The binder covers a surface of a bacterial ferredoxin made mostly of one loop and the C-terminal tail, bordered by strands and a short helix. The binder itself is an 84-residue miniprotein.

Target sequence: MTTLTIQPSGTVFEAEAGSSLLAAIIAAGEKLVSKCGGEASCGACHVFVTEGRKGISRMTPAENAKLDTIIGVSSKSRLACQVKLGTEPVTVELLGALSGF

Starting binder sequence: QLNPRDFAVVRERIGGQDFYIFLRRRSGNITMALVPASEKDAFYRELGLSPHLDGIERFSPEDQEEARRMIRIARRQALRRLRQ

Predicted structure:
Amino acid sequence: MTTLTIQPSGTVFEAEAGSSLLAAIIAAGEKLVSKCGGEASCGACHVFVTEGRKGISRMTPAENAKLDTIIGVSSKSRLACQVKLGTEPVTVELLGALSGF
Amino acid sequence: QLNPRDFAVVRERIGGQDFYIFLRRRSGNITMALVPASEKDAFYRELGLSPHLDGIERFSPEDQEEARRMIRIARRQALRRLRQ
């Protein structure tokens, strides 16, 4: 189990290690819009991991390539659907209408 | 609500095409948007900004270093788009 903190709402959710970050955010009751039906909609699950980056799964070349197609990326960018939680606490920031920009 | 002082833009010619690389200081980060020159005016309008942004030299030295990292990423994105 690990603690997932979701901002800006402040929601704290206990998630199972090895689970998907996207699934945990949805299970926590947050509204992360997933338009998973096309490549442009993958940007909808774009989040910043602001704390605990060391404890989550490493970015694969596939995730990196998808991040190359969206606006508003930063060094903290992850696609929530591609992230597996570990045992360490994690904080994520949900992004607005301009994605991370 | 957007502060123009948090933005910088770099114009680069990559693979024979002109791109505008927008950089924004946000949430302790530098975020980036790669915009073809033909779309820059629409992007300025989306931001609600006048199309006159200075380069990264107005950022702190730490933010300039991060911005240069983001510019390198933008160049890779541009080249990947041109190959497709």
């Amino acid at each position: 189990m690990t603690t997932l903190t979701i901002q800006p709402s402040g929601t704290v959710f206990e998630a199972e290690a090895g689970s998907s970050l996207l699934a945990a955010i949805i299970a926590a009751g947050e509204k992360l819009v997933s338009k998973c039906g096309g490549e442009a909609s993958c940007g909808a699950c774009h989040v910043f991991v602001t704390e605990g980056r060391k404890g989550i799964s490493r970015m694969t070349p596939a995730e990196n390539a998808k991040l190359d197609t969206i606006i508003g990326v930063s060094s903290k960018s992850r696609l929530a659907c591609q992230v597996k939680l570990g045992t360490e606490p994690v904080t994520v920031e949900l992004l607005g209408a301009l994605s991370g920009f | 609500q957007l502060n123009p002082r948090d933005f910088a833009v770099v114009r680069e010619r990559i693979g024979g095409q002109d791109f505008y690389i927008f950089l924004r200081r946000r949430s302790g980060n530098i975020t980036m948007a790669l915009v073809p020159a033909s779309e820059k005016d629409a992007f300025y309008r989306e931001l609600g900004l006048s199309p006159h942004l200075d380069g990264i030299e107005r950022f702190s030295p730490e933010d300039q270093e991060e911005a240069r990292r983001m510019i390198r990423i933008a160049r890779r994105q541009a080249l990947r788009r041109l190959r497709q």

At the outset, binder strand 3 makes backbone hydrogen bonds with target Gly72 and Val73. The binder's strands and helix 1 surround the target's terminal Phe101, while helix 2 runs past target Asp68 and Ser75. All structures and effects described here are model predictions, untested by experiment.

Each mutant is made from the best design so far and compared with it. Residues belong to the binder unless assigned to the target.

## Mutant 1: N29I and Q77E

Asn29, on strand 3, rests against target Lys76, and Gln77, on helix 2, against target Asp68. The pair of substitutions is predicted to stabilize the complex greatly, and both are carried forward.

Ile29 now also reaches target Phe48, and Glu77 adds target Thr69. Met32 and Ile73 gain contacts with target Val73 and Asp68, respectively, although Arg80 loses its salt bridge to the latter. Covering an aromatic ring with a nonpolar side chain plausibly helps, but neither substitution can be credited alone.

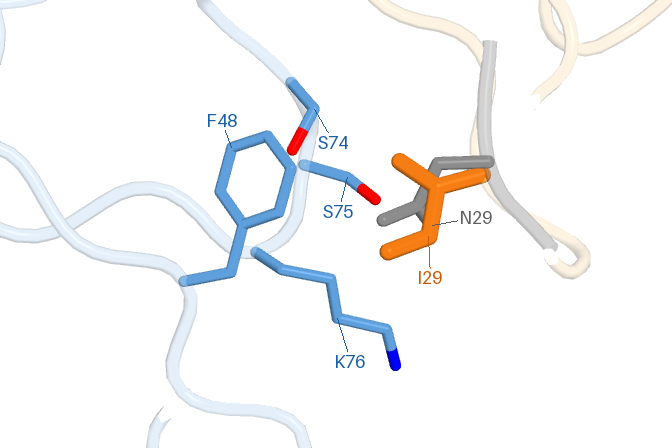
N29I beside target Phe48 and Lys76, with the old side chain in gray, the new one in orange and target residues in blue. Here and below, any dashes link polar atoms that lie close in one sampled model; only those that persist from model to model count as bonds in the text.

## Mutant 2: R26G, I29L and E46D

Arg26, on strand 2, forms a salt bridge with target Glu93 and a hydrogen bond to the backbone of target Gly100. Ile29 touches target Phe48 and Lys76, and Glu46, on helix 1, touches target Leu98. This mutant ranks far worse.

No reliable binding geometry emerges. Glycine removes the arginine's polar contacts and generally favors strands poorly, which may contribute.

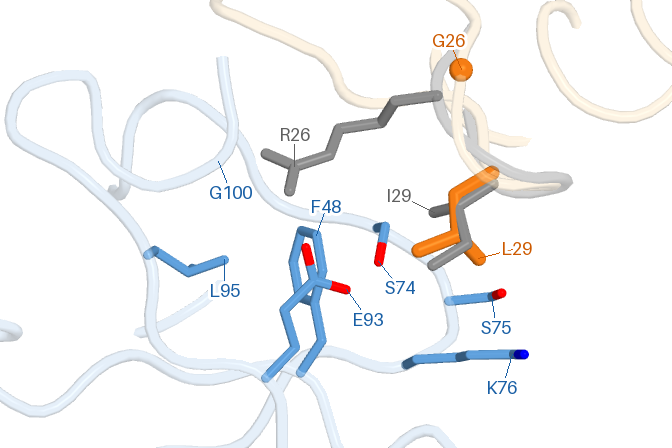
I29L and R26G near target Phe48, Lys76, Glu93 and Gly100.

## Mutant 3: T31V and E46L

Thr31, on strand 3, lies against target Phe48 and Gly72, while Glu46 meets target Leu98. The combination is computed to be highly unfavorable.

The binder's placement becomes uncertain. Valine has nearly the shape of threonine but lacks its hydroxyl, so polarity may matter beside the target backbone, although E46L could also be responsible.

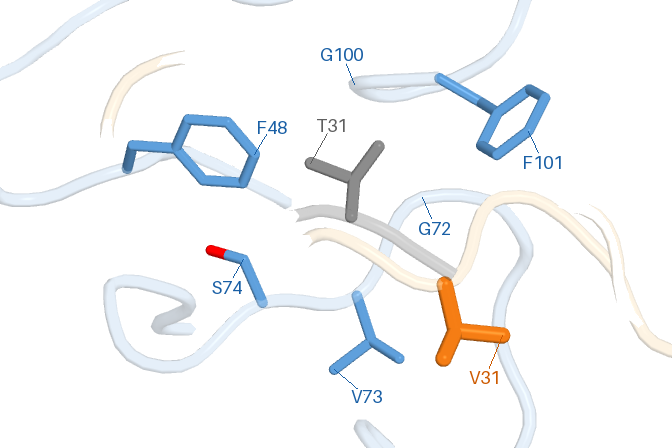
T31V laid onto the earlier design's pose, near target Phe48, Gly72 and Phe101.

## Mutant 4: I29K, F43L and E46A

Ile29 covers target Phe48 and Lys76. On helix 1, Phe43 touches target Ile71 and Phe101, and Glu46 touches target Leu98. These substitutions are predicted to destabilize the complex severely.

The modelled arrangement is too doubtful to show new contacts. One possible cost is repulsion between Lys29 and target Lys76.

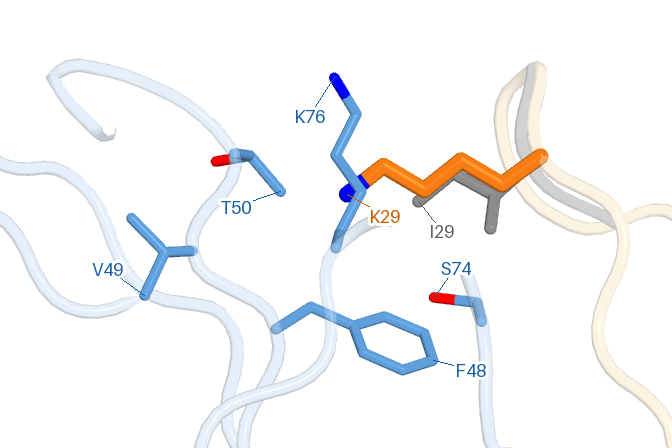
I29K superimposed on the earlier design's pose, beside target Phe48 and Lys76.

## Mutant 5: R26K, L47A and E77Q

Arg26 bonds to target Glu93 and Gly100, Leu47 of helix 1 contacts target Leu98 and Phe101, and Glu77 meets target Asp68 and Thr69. The mutant ranks worse.

Lys26 finds no lasting partner, and Ala47 only grazes target Leu98. Gln77 hydrogen-bonds to the backbone of target Leu67 and Asp68, and Arg80 replaces Arg76 in the salt bridge to that aspartate. These gains apparently fail to offset the losses, including those around the target's tail.

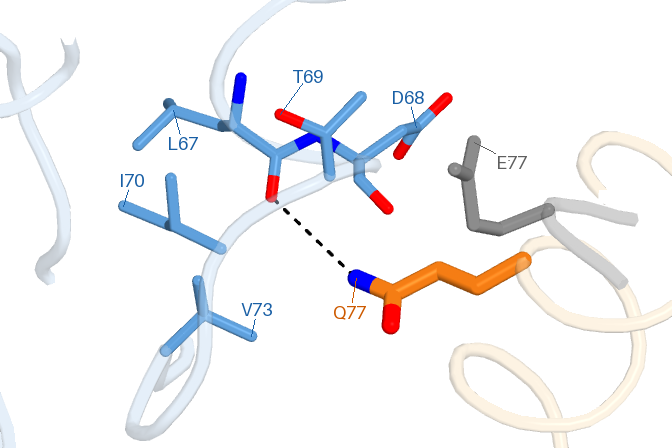
E77Q next to target Leu67, Asp68 and Thr69.

## Mutant 6: E66Q and R76H

Both positions lie on helix 2, where Glu66 hydrogen-bonds to target Ser75 and Arg76 forms a salt bridge with target Asp68. The computed effect is strongly unfavorable.

The binder cannot be placed with confidence. Histidine is shorter than arginine and mostly neutral, so it probably cannot maintain the salt bridge.

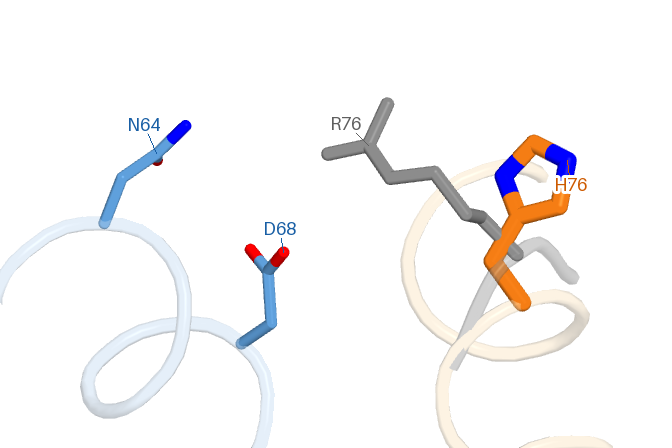
R76H with target Asn64 and Asp68.

## Mutant 7: R24M, R26W and T31F

Arg24, on strand 2, leans on target Phe101 and hydrogen-bonds to its backbone. Arg26 engages target Glu93 and Gly100, and Thr31 touches target Phe48 and Gly72. A large destabilization of the complex is predicted.

No well-defined complex results. Three polar side chains become hydrophobic, two of them bulky, which likely sacrifices hydrogen bonds and crowds the target's tail.

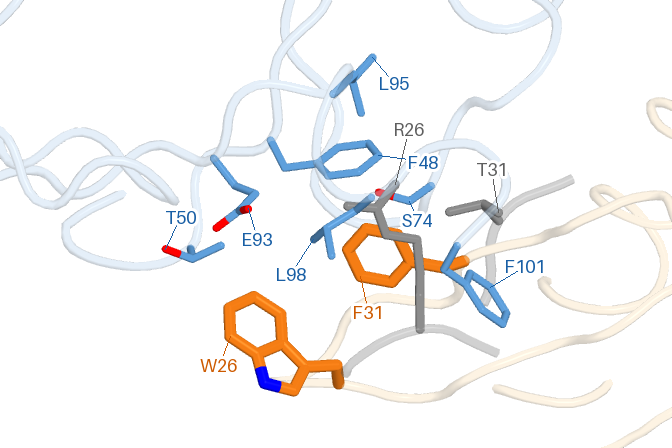
T31F and R26W among target Phe48, Glu93, Leu95 and Phe101.

## Mutant 8: F7Y, F43V and L47M

Phe7 of strand 1, Phe43 and Leu47 all touch target Phe101. The last two also reach target Ile71 and Leu98, respectively. This mutant ranks much worse.

Its docking is unreliable. Each substitution is chemically moderate, but reshaping three walls of one pocket together may spoil the fit around the target's ring.

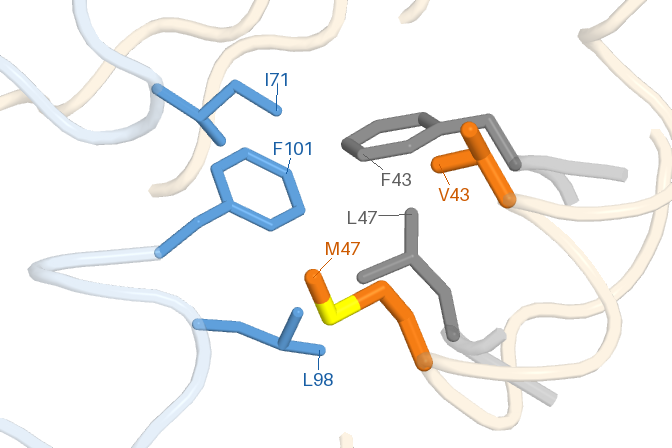
L47M and F43V around target Ile71, Leu98 and Phe101.

## Mutant 9: T31V and E77Q

Thr31 contacts target Phe48 and Gly72, and Glu77 contacts target Asp68 and Thr69. Together the substitutions are computed to be very unfavorable.

Again there is no trustworthy geometry. Valine at position 31 has now fared badly with two different partners, strengthening the suspicion that this site prefers a polar group, without proving it.

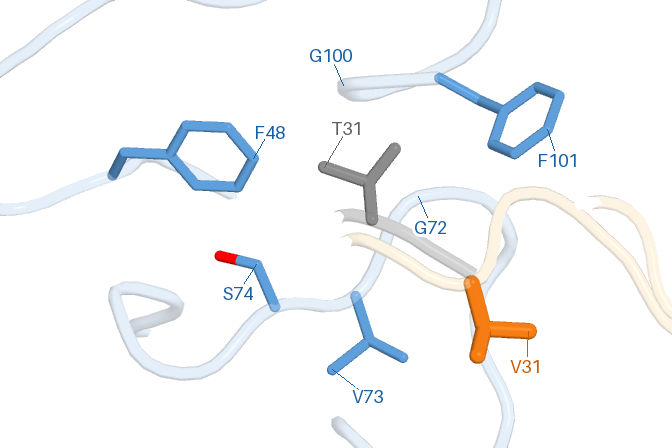
T31V placed on the earlier design's pose, with target Phe48, Gly72 and Gly100.

## Mutant 10: I29N, M32Q and E77Q

Two substitutions restore starting residues, replacing Ile29 at target Phe48 and Lys76, and Glu77 at target Asp68 and Thr69. Met32, on strand 3, pairs its backbone with target Gly72 and Val73 and also nestles against that valine. The mutant ranks far worse.

Gln32 retains the backbone pairing but loses the packing. Asn29 shifts to target Ser74, and Met70 and Ile73 release target Val73 and Asp68, respectively. Gln77, Arg26 and Ser27 gain hydrogen bonds, which suggests that extra polar contacts do not repay the lost packing here.

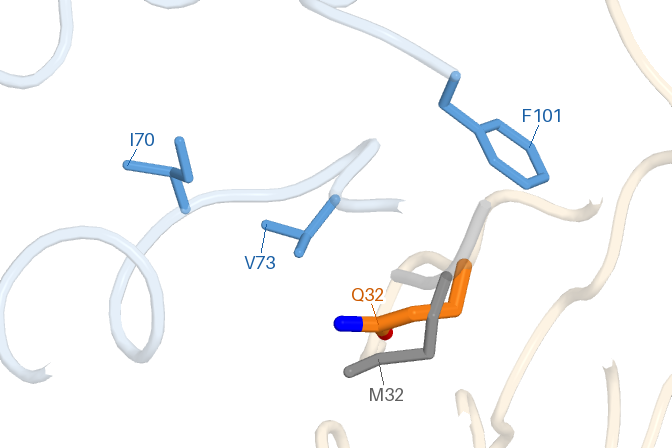
M32Q near target Ile70, Val73 and Phe101.

## Mutant 11: R24I and M70K

Arg24 holds target Phe101 by packing and by a hydrogen bond to its backbone, while Met70, on helix 2, covers target Val73 and Ser74. The changes are predicted to destabilize the complex greatly.

The binding mode is unresolved. Isoleucine's side chain cannot donate a hydrogen bond, and lysine brings charge to a partly nonpolar patch; either could be costly.

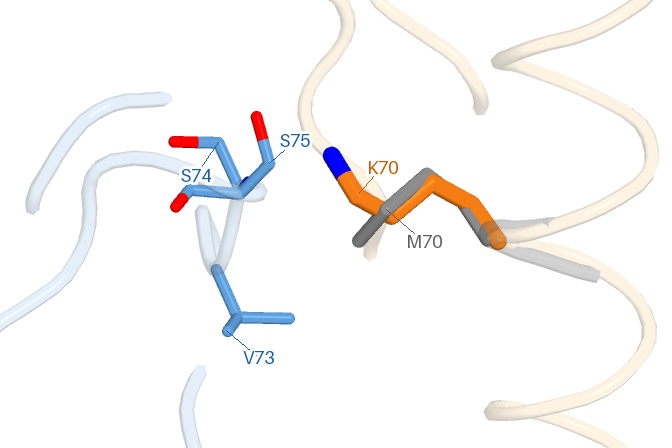
M70K overlaid on the earlier design's pose, beside target Val73, Ser74 and Ser75.

## Mutant 12: F22H, T31Q and F43I

Phe22, on strand 2, touches target Phe101. Thr31 meets target Phe48 and Gly72, and Phe43 meets target Ile71 and Phe101. The set is computed to be favorable, and this mutant becomes the best design so far.

Gln31 keeps threonine's contacts, reaches target Phe101 and hydrogen-bonds to the backbone of target Gly72 and Ser99. His22 still touches target Phe101, whereas Leu47 leaves it and Ile43 has no persistent target contact. Arg24 moves its hydrogen bond to target Gly100. A longer polar side chain linking the target's loop and tail is an attractive explanation, though T31Q is not tested alone.

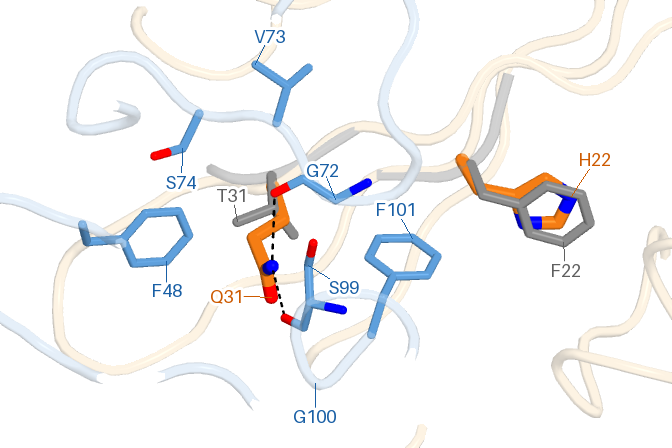
T31Q and F22H with target Phe48, Gly72, Ser99 and Phe101.

## Mutant 13: I29D, Q31T and I73F

Ile29 lies on target Phe48 and Lys76, Gln31 links target Gly72 and Ser99, and Ile73, on helix 2, touches target Asp68. This mutant ranks much worse.

No dependable interface is found. Threonine is probably too short to make the link, and aspartate puts a charge beside an aromatic ring.

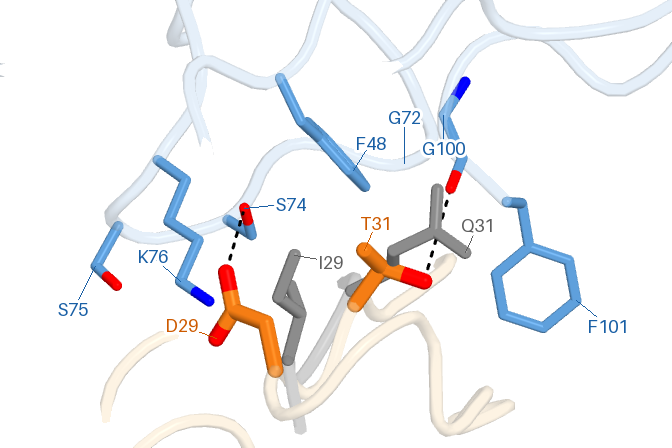
Q31T and I29D near target Phe48, Gly72 and Lys76.

## Mutant 14: R24Y, A33V and R81N

Arg24 bonds to the backbone of target Gly100 and, like Ala33 on strand 3, contacts target Phe101. Arg81, on helix 2, just brushes target Thr69. The substitutions are computed to be strongly unfavorable.

The binder's position is left in doubt. Tyrosine may not reproduce arginine's hydrogen bond, and valine may take space that the target's ring needs.

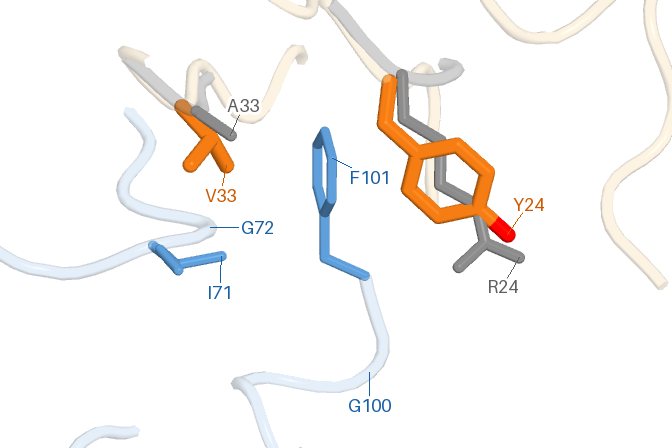
A33V and R24Y laid onto the earlier design's pose, by target Ile71, Gly100 and Phe101.

## Mutant 15: M32Y and L49R

Met32 pairs with the target loop and rests on target Val73, while Leu49, in a binder loop, touches target Phe101. The pair is predicted to destabilize the complex sharply.

Without a credible structure, the cause is conjectural. Rigid tyrosine may fit less well than flexible methionine, and arginine adds charge to a nonpolar contact.

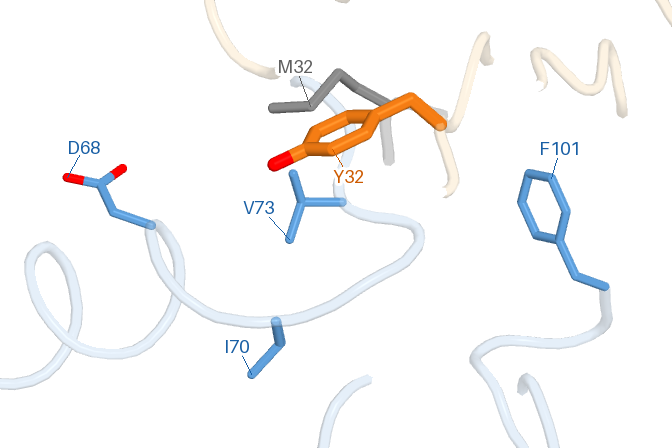
M32Y beside target Asp68, Ile70 and Val73.

## Mutant 16: R26K, M32L and D54E

Arg26 bonds to target Glu93 and Gly100, Met32 lies along target Gly72 and Val73, and loop residue Asp54 has no regular target partner. The mutant ranks far worse.

Although all three changes are conservative, no convincing placement remains. Lysine may again miss arginine's contacts, as in mutant 5, and branched leucine may pack differently from methionine.

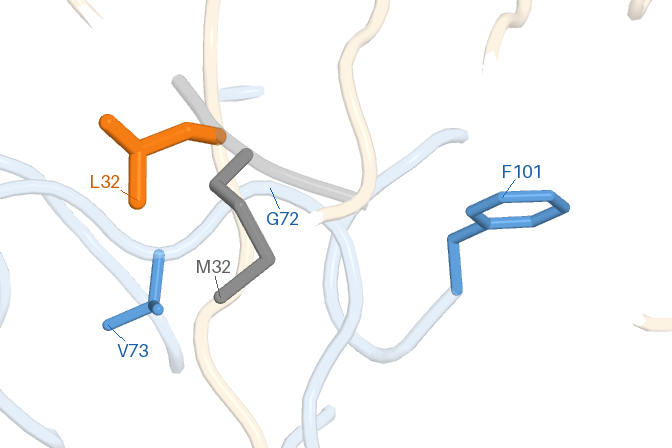
M32L with target Gly72, Val73 and Phe101.

## Mutant 17: E46I, R58S and R69Y

Glu46 touches target Leu98, loop residue Arg58 has no sustained target contact, and Arg69, on helix 2, skims target Ser75. The substitutions are predicted to stabilize the complex and are kept.

Ile46 and Tyr69 make only glancing contact with target Leu98 and Ser75, respectively, and Ser58 still lacks a steady partner. Leu47 regains target Phe101, but the contacts at the substituted positions do not explain the gain.

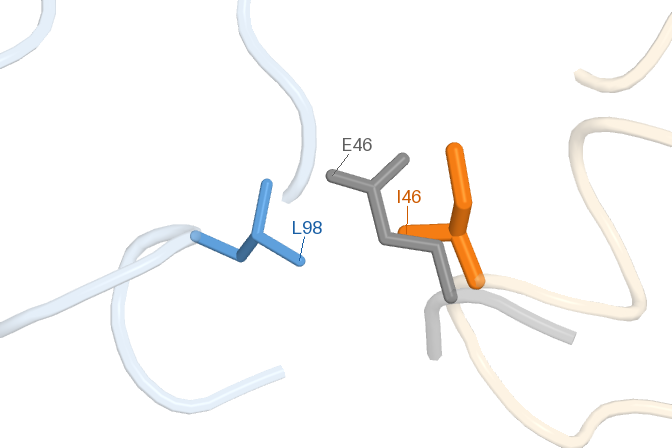
E46I next to target Leu98.

## What this target wants from a binder

Mutant 17 is the best design overall and ranks far better than the start, with a confidently predicted interface. It carries F22H, N29I, T31Q, F43I, E46I, R58S, R69Y and Q77E.

Final binder sequence: QLNPRDFAVVRERIGGQDFYIHLRRRSGIIQMALVPASEKDAIYRILGLSPHLDGIESFSPEDQEEARYMIRIARREALRRLRQ

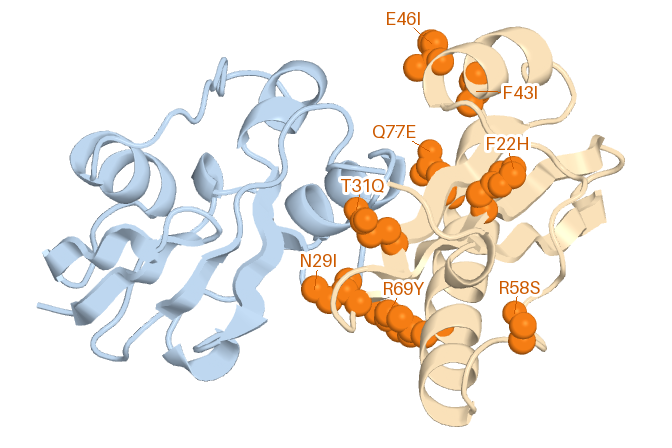
The whole final complex, with the target in pale blue, the binder in pale orange and side chains that differ from the start as orange spheres.

The predictions favor a strand that pairs with target Gly72 and Val73 and presents three kinds of side chain: nonpolar Ile29 over target Phe48, long, polar Gln31 between the target's loop and tail, and flexible Met32 against target Val73. They also favor enclosing target Phe101 with His22, Arg24, small Ala33, and nonpolar Leu47 and Leu49. Arginine suits positions 24 and 26, where it reaches the backbone of target Gly100 and the carboxylate of target Glu93.

Along helix 2, the preferred design has nonpolar Met70 on target Val73 and Glu66 hydrogen-bonded to target Ser75. Ile73, Glu77 and positively charged Arg76 gather around target Asp68.

The predictions disfavor mutants that replace Arg24, Arg26 or Arg76, put charge at positions 29, 49 or 70, make position 31 nonpolar, or exchange Met32. Because every mutant combines substitutions, these preferences at single positions remain inferences.